A tyrosine on one of the target's helices sits at the heart of this binding site, with acidic residues to one side and a hydrophobic patch to the other. The target is a colicin D immunity protein domain-containing protein from an unclassified Bradyrhizobium, and the binder is a nanobody. All structures and binding effects here are computed, not measured.

Target sequence: MNPIDEIRGLLTKILREPSSRKETVKEFERYYGGIGTIARRSIGGDVLDILDDLVYDLAFYVPDPATRAQDPSYYGDERLVKEVDVALRLLSQAGIVVPLGQR

Starting nanobody: QVQLQESGGGLVQAGGSLRLSCAASGTIFRIYAMGWYRQAPGKEREFVATITSRGKTNYADSVKGRFTISRDNAKNTVYLQMNSLKPEDTAVYYCAVAAFGGEIRLYWGQGTQVTVSS

Folding the sequences together gives this model.
């Protein structure tokens, strides 16, 4: 399975399966963090920009409300779903080989 | 495992400029993105700017056109060039980095004070 298909599957699972969402976010982060330089080059620059931006945003995701309250930059499931949905939409456009500037 | 060292803060008159730096060191396999946040007295910490490893930038509306984020990948360092500073930019500025060292984690710097006098 190519890396882009694996990533789309993990992100879709984050949206569709709330009960495992915390664990699936960690699984995505480990998968994407662990891919090597050759695989990253095969993914393509536009896709890497989308995913690196998403990874940065996900680092502020804190599902536990008590821990989340410690810093206003932390967020919960409502924003997580929005950010993942946007990323999936952008990945679909990049997967069709359409420049991000064309909608 | 990752240490962030911020520098470049200080006191400056309105209309002036400052350049912040944040160097990441330690056990780092990959940095995905680096960014700047700020917290003014009595306010919540807010997003300022981010830059990805490939150079894609994002800015808060309040700083667009005045602030420029950049990075030096060889030094694992992010910069924030702040021009046309206003008293409203007064805050503690924090560096935040998403990096991989076995898992992806968010690291925060200690903060650097920027004070803009009118």
């Amino acid at each position: 399975m190519n890396p882009i298909d694996e990533i789309r599957g993990l992100l879709t699972k984050i949206l569709r399966e709330p009960s495992s969402r915390k664990e699936t976010v960690k699984e995505f982060e480990r998968y994407y963090g662990g891919i090597g330089t050759i695989a990253r080059r095969s993914i393509g620059g536009d896709v890497l920009d989308i995913l690196d931006d998403l990874v940065y945003d996900l680092a502020f995701y804190v599902p536990d409300p008590a821990t989340r309250a410690q810093d206003p930059s932390y967020y919960g499931d409502e924003r997580l779903v929005k950010e993942v949905d946007v990323a999936l939409r952008l990945l679909s456009q990049a997967g069709i080989v359409v420049p991000l500037g064309q909608r | 495992q990752v240490q962030l060292q911020e520098s470049g803060g200080g006191l400056v008159q309105a209309g002036g400029s400052l350049r912040l730096s944040c160097a990441a060191s330690g056990t780092i396999f990959r940095i995905y993105a680096m960014g700047w946040y700020r917290q003014a007295p009595g306010k919540e910490r807010e997003f300022v700017a981010t830059i990805t490893s490939r150079g894609k930038t994002n800015y808060a509306d309040s700083v667009k056109g005045r602030f420029t984020i950049s990075r030096d990948n060889a030094k694992n360092t992010v910069y924030l060039q702040m021009n046309s500073l206003k008293p409203e930019d007064t805050a503690v500025y924090y560096c935040a980095v998403a990096a991989f060292g076995g898992e992806i984690r968010l690291y925060w710097g200690q903060g650097t004070q920027v004070t803009v006098s009118s």

Numbering is sequential along each chain, not an antibody scheme. That central tyrosine is the target's Tyr56, initially contacted by the nanobody's framework and all three CDR loops. Each step is compared with the baseline, the best design so far.

## Step 1: Positions 54, 100 and 106

The prediction for R54K, F100E and L106E is that binding is sharply down, with no reliable pose. Binder Arg54 normally forms a salt bridge with target Asp49, while Phe100 lies against target Gly33 and Leu106 against target Ala59 and Phe60. Lysine keeps the charge, but the glutamates probably suit those nonpolar contacts poorly.

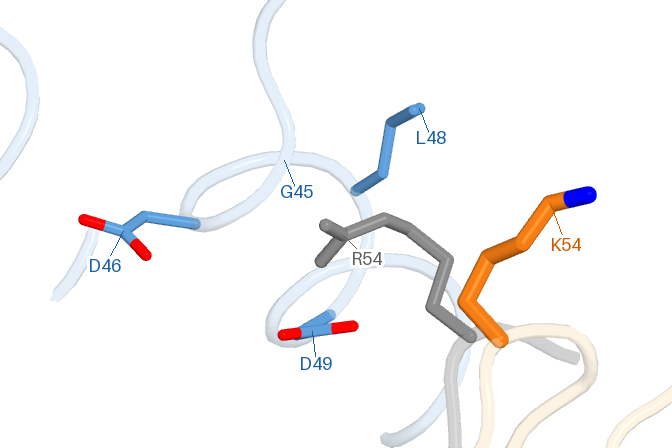
R54K laid onto the earlier pose near target Gly45 and Asp49, with the old side chain gray, the new one orange and target residues blue. The close-ups each come from a single predicted structure, whose polar contacts are dashed; the text counts only contacts that most of the models share.

## Step 2: Positions 33, 56 and 102

With A33L, K56R and G102R installed, the nanobody is predicted to be an inferior binder. Its placement becomes uncertain. In the baseline, binder Ala33 touches target Tyr56, binder Lys56 pairs with target Asp53, and Gly102 has no steady partner. Arginine preserves lysine's charge, so crowding by leucine is one plausible explanation.

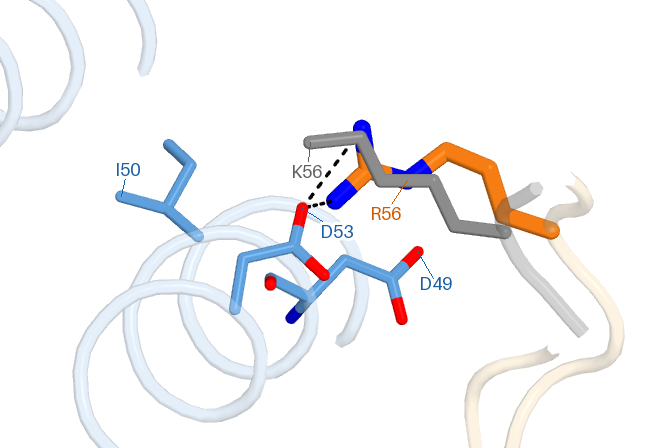
K56R beside target Asp49 and Asp53.

## Step 3: Positions 35 and 54

Where G35P and R54Q are made, predicted affinity falls steeply. No convincing complex emerges. Binder Gly35 only grazes target Tyr56, but proline restricts the backbone and removes its hydrogen-bond donor. Neutral glutamine cannot reproduce Arg54's salt bridge to target Asp49. Either could matter.

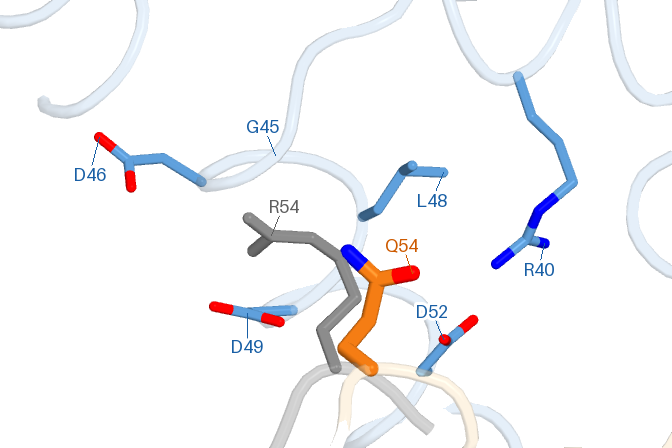
R54Q near target Gly45, Leu48 and Asp49.

## Step 4: Positions 32 and 100

Y32D with F100P is predicted to weaken binding greatly, leaving the pose unresolved. The binder's Tyr32, in CDR1, ordinarily nestles against the target's Tyr32, Asp52 and Val55. Aspartate would put like charges together there, while proline replaces the ring resting on target Gly33 and may distort CDR3.

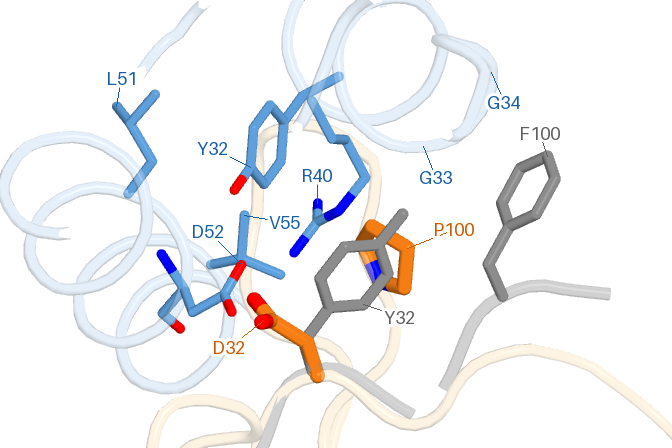
Y32D and F100P laid onto the earlier pose near target Tyr32, Gly33, Asp52 and Val55.

## Step 5: Positions 54, 98 and 104

The R54V, A98Y and I104F variant performs worse than the baseline in the model. It finds no dependable pose. Valine gives up the charge facing target Asp49. The new CDR3 rings may also be too bulky where binder Ala98 meets target Tyr56 and Ile104 meets target Glu29, Gly33 and Val55.

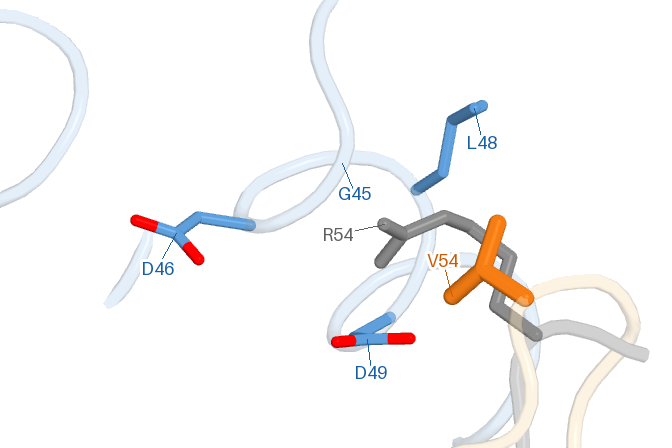
R54V near target Gly45 and Asp49.

## Step 6: Positions 33 and 102

The computed effect of A33F and G102Q on binding is strongly unfavorable, and the docking is uncertain. Binder Ala33 already reaches target Tyr56 with just a methyl group, so a ring may not fit. Losing Gly102 could also reshape CDR3, although it has no lasting target contact.

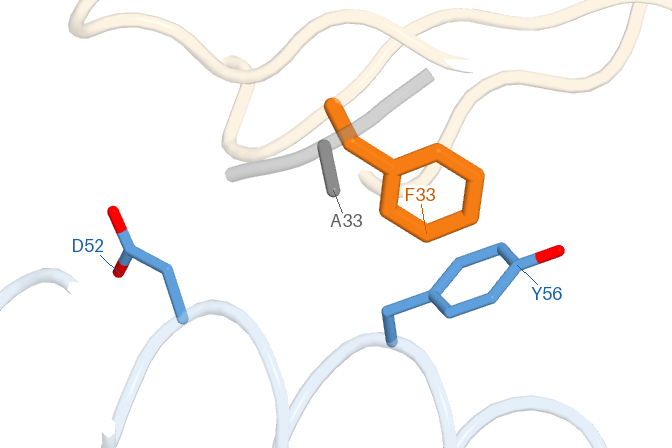
A33F beside target Asp52 and Tyr56.

## Step 7: Positions 98 and 104

For A98V and I104H, predicted binding is down. No clear pose survives. Valine adds branching where binder Ala98 touches target Tyr56, and histidine brings polarity to Ile104's contact with target Val55. As in step 5, these positions change together, so their effects cannot be separated.

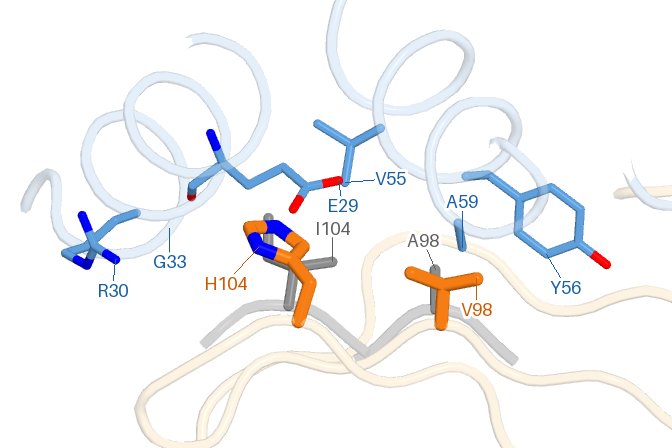
I104H and A98V near target Glu29, Val55 and Tyr56.

## Step 8: Positions 33, 97 and 102

With A33D, V97T and G102Y, the model expects a far poorer binder and cannot place it reliably. Binder Val97 only brushes target Tyr56, and Gly102 has no regular partner. The likelier problem is aspartate replacing Ala33 against that ring, near the target's acidic Asp52 and Asp53.

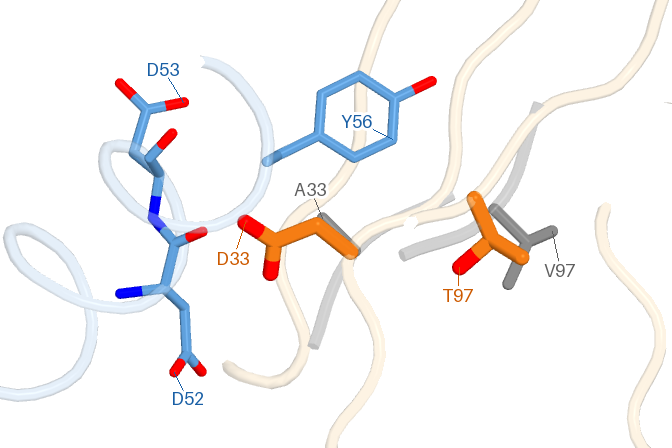
A33D and V97T laid onto the earlier pose near target Asp52, Asp53 and Tyr56.

## Step 9: Positions 34 and 100

Where M34V and F100L are made, predicted affinity climbs. Binder Val34 skims target Tyr56 as methionine did, and Leu100 covers target Gly33 as phenylalanine did. Framework Tyr37 gains a hydrogen bond to target Tyr56, suggesting a subtle reseating that cannot be assigned to either change alone. Both enter the baseline.

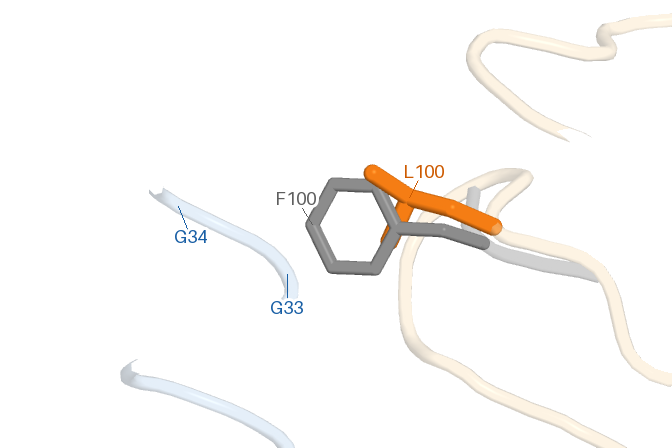
F100L beside target Gly33 and Gly34.

## Step 10: Positions 32 and 34

Y32L with the reversion V34M is predicted to weaken binding considerably. The complex loses its defined arrangement. Binder position 34 has little direct contact, whereas leucine removes the flat ring lying against target Tyr32, Asp52 and Val55. Hydrophobicity alone may not suffice there.

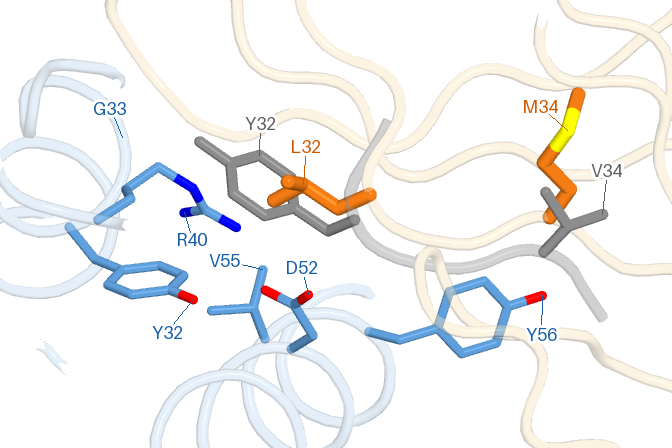
Y32L and V34M near target Tyr32, Asp52, Val55 and Tyr56.

## Step 11: Positions 32 and 34 again

The Y32F and V34M variant performs worse than the baseline in the model. Binder Phe32 keeps tyrosine's partners and adds target Gly33, while Met34 still grazes target Tyr56. Binder Arg30 gains a hydrogen bond to the target's Tyr32 backbone, but binder Gly35 loses its backbone bond to target Tyr56.

Only position 32 differs from step 10, and here the pose holds, suggesting that the ring matters. The remaining deficit could reflect the missing hydroxyl or the restored methionine.

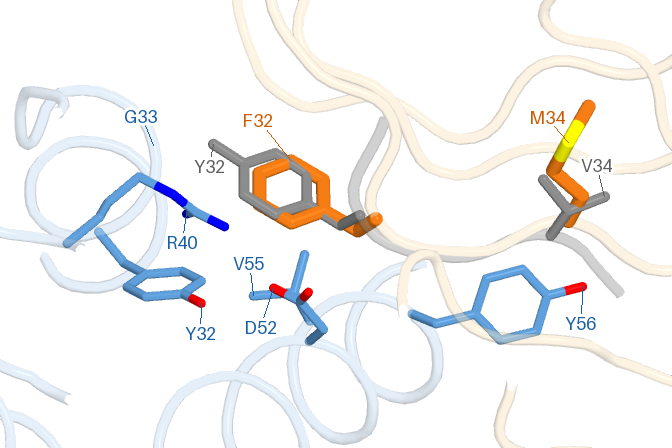
Y32F and V34M near target Tyr32, Gly33, Asp52 and Tyr56.

## Step 12: Positions 32, 100 and 106

The predicted effect of Y32M, L100G and L106A is heavily unfavorable, with no settled pose. Flexible methionine replaces the binder's Tyr32 ring, while glycine and alanine withdraw the leucines covering target Gly33, Ala59 and Phe60. Too much packing is probably lost at once.

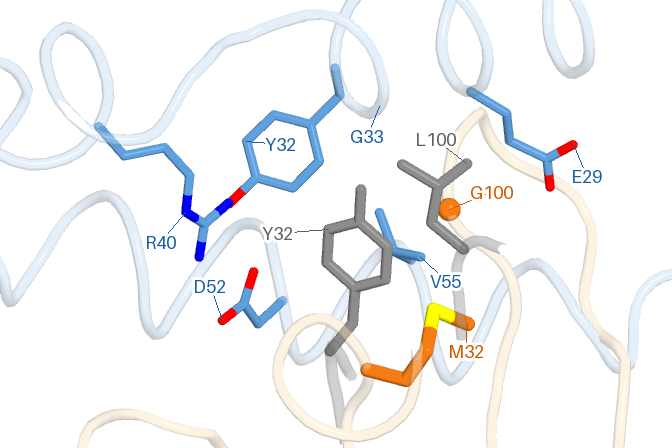
Y32M and L100G laid onto the earlier pose near target Tyr32, Gly33 and Val55.

## Step 13: Positions 34, 58 and 106

The forecast for V34I, N58G and L106K is that binding is far down. The pose is again unclear. Binder Val34 and Asn58 make only glancing contacts, with target Tyr56 and Asp53 respectively. Suspicion therefore falls on lysine, which replaces Leu106 with a charge beside the nonpolar target Ala59 and Phe60.

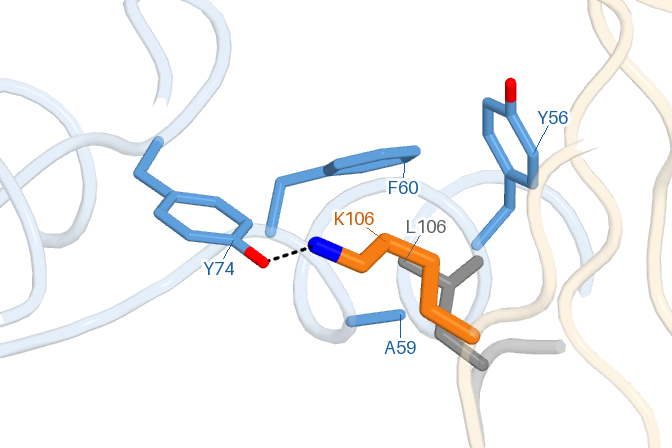
L106K near target Ala59 and Phe60.

## Step 14: Positions 53 and 56

With S53R and K56N installed, the binder is expected to be much weaker. No trustworthy pose results. Binder Ser53 hydrogen-bonds to target Asp52, and binder Lys56 lies against target Asp49. Arginine's charge looks attractive here, but it may be too long for serine's place, and asparagine removes a nearby positive charge.

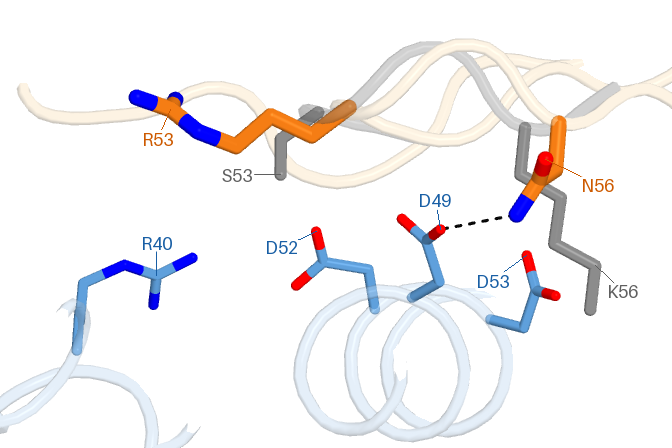
S53R and K56N near target Asp49, Asp52 and Asp53.

## Step 15: Positions 29, 30 and 33

Where F29Y, R30Y and A33G are made, computed affinity rises. Binder Arg30 had hydrogen-bonded to target Thr37 but sat close to the like-charged target Arg40. Tyr30 instead packs against and hydrogen-bonds to both Arg40 and Asp52 of the target. Relieving that repulsion plausibly helps, though it is not tested alone.

Binder Tyr29, like Phe29, has no steady contact, and binder Gly33 touches target Tyr56 more lightly than alanine did. Framework Trp108 gains a hydrogen bond to target Tyr74. Binder Thr52 loses its bond to target Asp49, and Arg54 its contact with target Leu48. All three changes join the baseline.

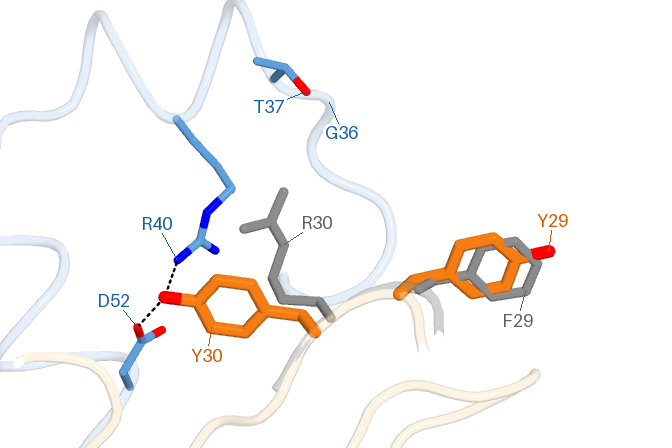
R30Y and F29Y near target Thr37, Arg40 and Asp52.

## Step 16: Positions 32, 33 and 50

Y32V, G33S and T50V together are predicted to weaken binding severely, and no firm pose is found. Valine removes the binder's Tyr32 ring from its three target partners. The other changes alter polarity where binder Gly33 and Thr50 meet target Tyr56, and may contribute too.

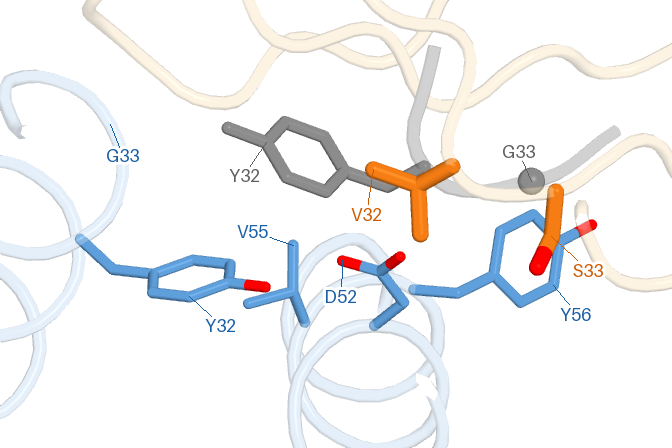
Y32V and G33S near target Tyr32, Val55 and Tyr56.

## Step 17: Positions 30, 53 and 100

The Y30I, S53Q and L100D variant is predicted to perform worse than the baseline. Binder Ile30 loses both of tyrosine's hydrogen bonds and merely grazes target Gly33, which Asp100 no longer steadily covers. Binder Gln53 keeps the hydrogen bond to target Asp52, but neither it nor binder Tyr32 packs there now. Binder Arg54 regains target Leu48, apparently too little compensation.

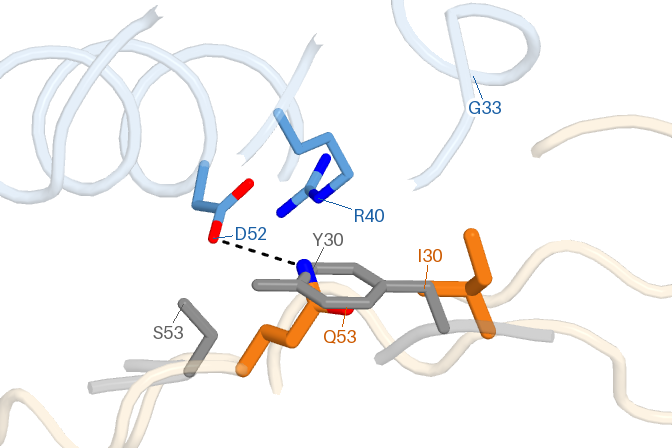
Y30I and S53Q near target Gly33, Arg40 and Asp52.

## What the predictions favor

The best design comes from step 15 and carries F29Y, R30Y, A33G, M34V and F100L. It is predicted to bind far better than the start, with moderate confidence in the modelled interface.

Final nanobody: QVQLQESGGGLVQAGGSLRLSCAASGTIYYIYGVGWYRQAPGKEREFVATITSRGKTNYADSVKGRFTISRDNAKNTVYLQMNSLKPEDTAVYYCAVAALGGEIRLYWGQGTQVTVSS

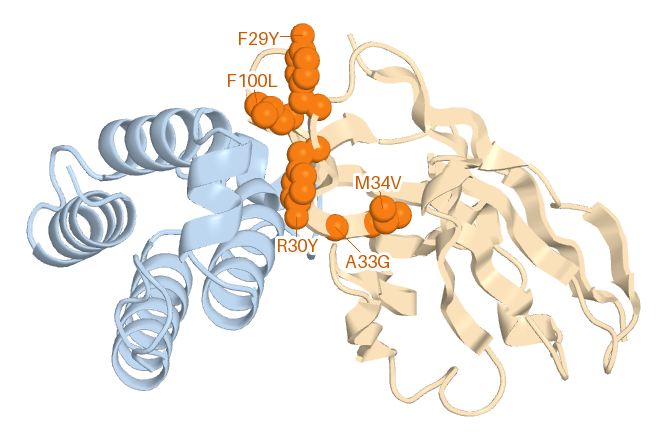
The final complex, with the target pale blue, the binder pale orange and the changed side chains as orange spheres.

Because changes always come in groups, these preferences are inferences. Around target Tyr56, the predictions favor small residues at binder positions 33, 35 and 98, with hydrogen bonds from Tyr37 and the Gly35 backbone. They favor an aromatic ring at binder position 32, and a tyrosine at 30 that bridges target Arg40 and Asp52.

On the acidic side, binder Ser53 bonds to target Asp52 and Arg54 pairs with target Asp49. Binder Leu100, Ile104 and Leu106 supply aliphatic cover for target Gly33, Val55, Ala59 and Phe60. The framework completes the interface, with Trp108 against target Phe60 and Tyr74, and Arg45 paired with target Asp71.

The predictions argue against crowding target Tyr56, placing positive charge beside target Arg40, removing the binder's ring at 32 or arginine at 54, and putting charged or tiny residues at binder positions 100 and 106.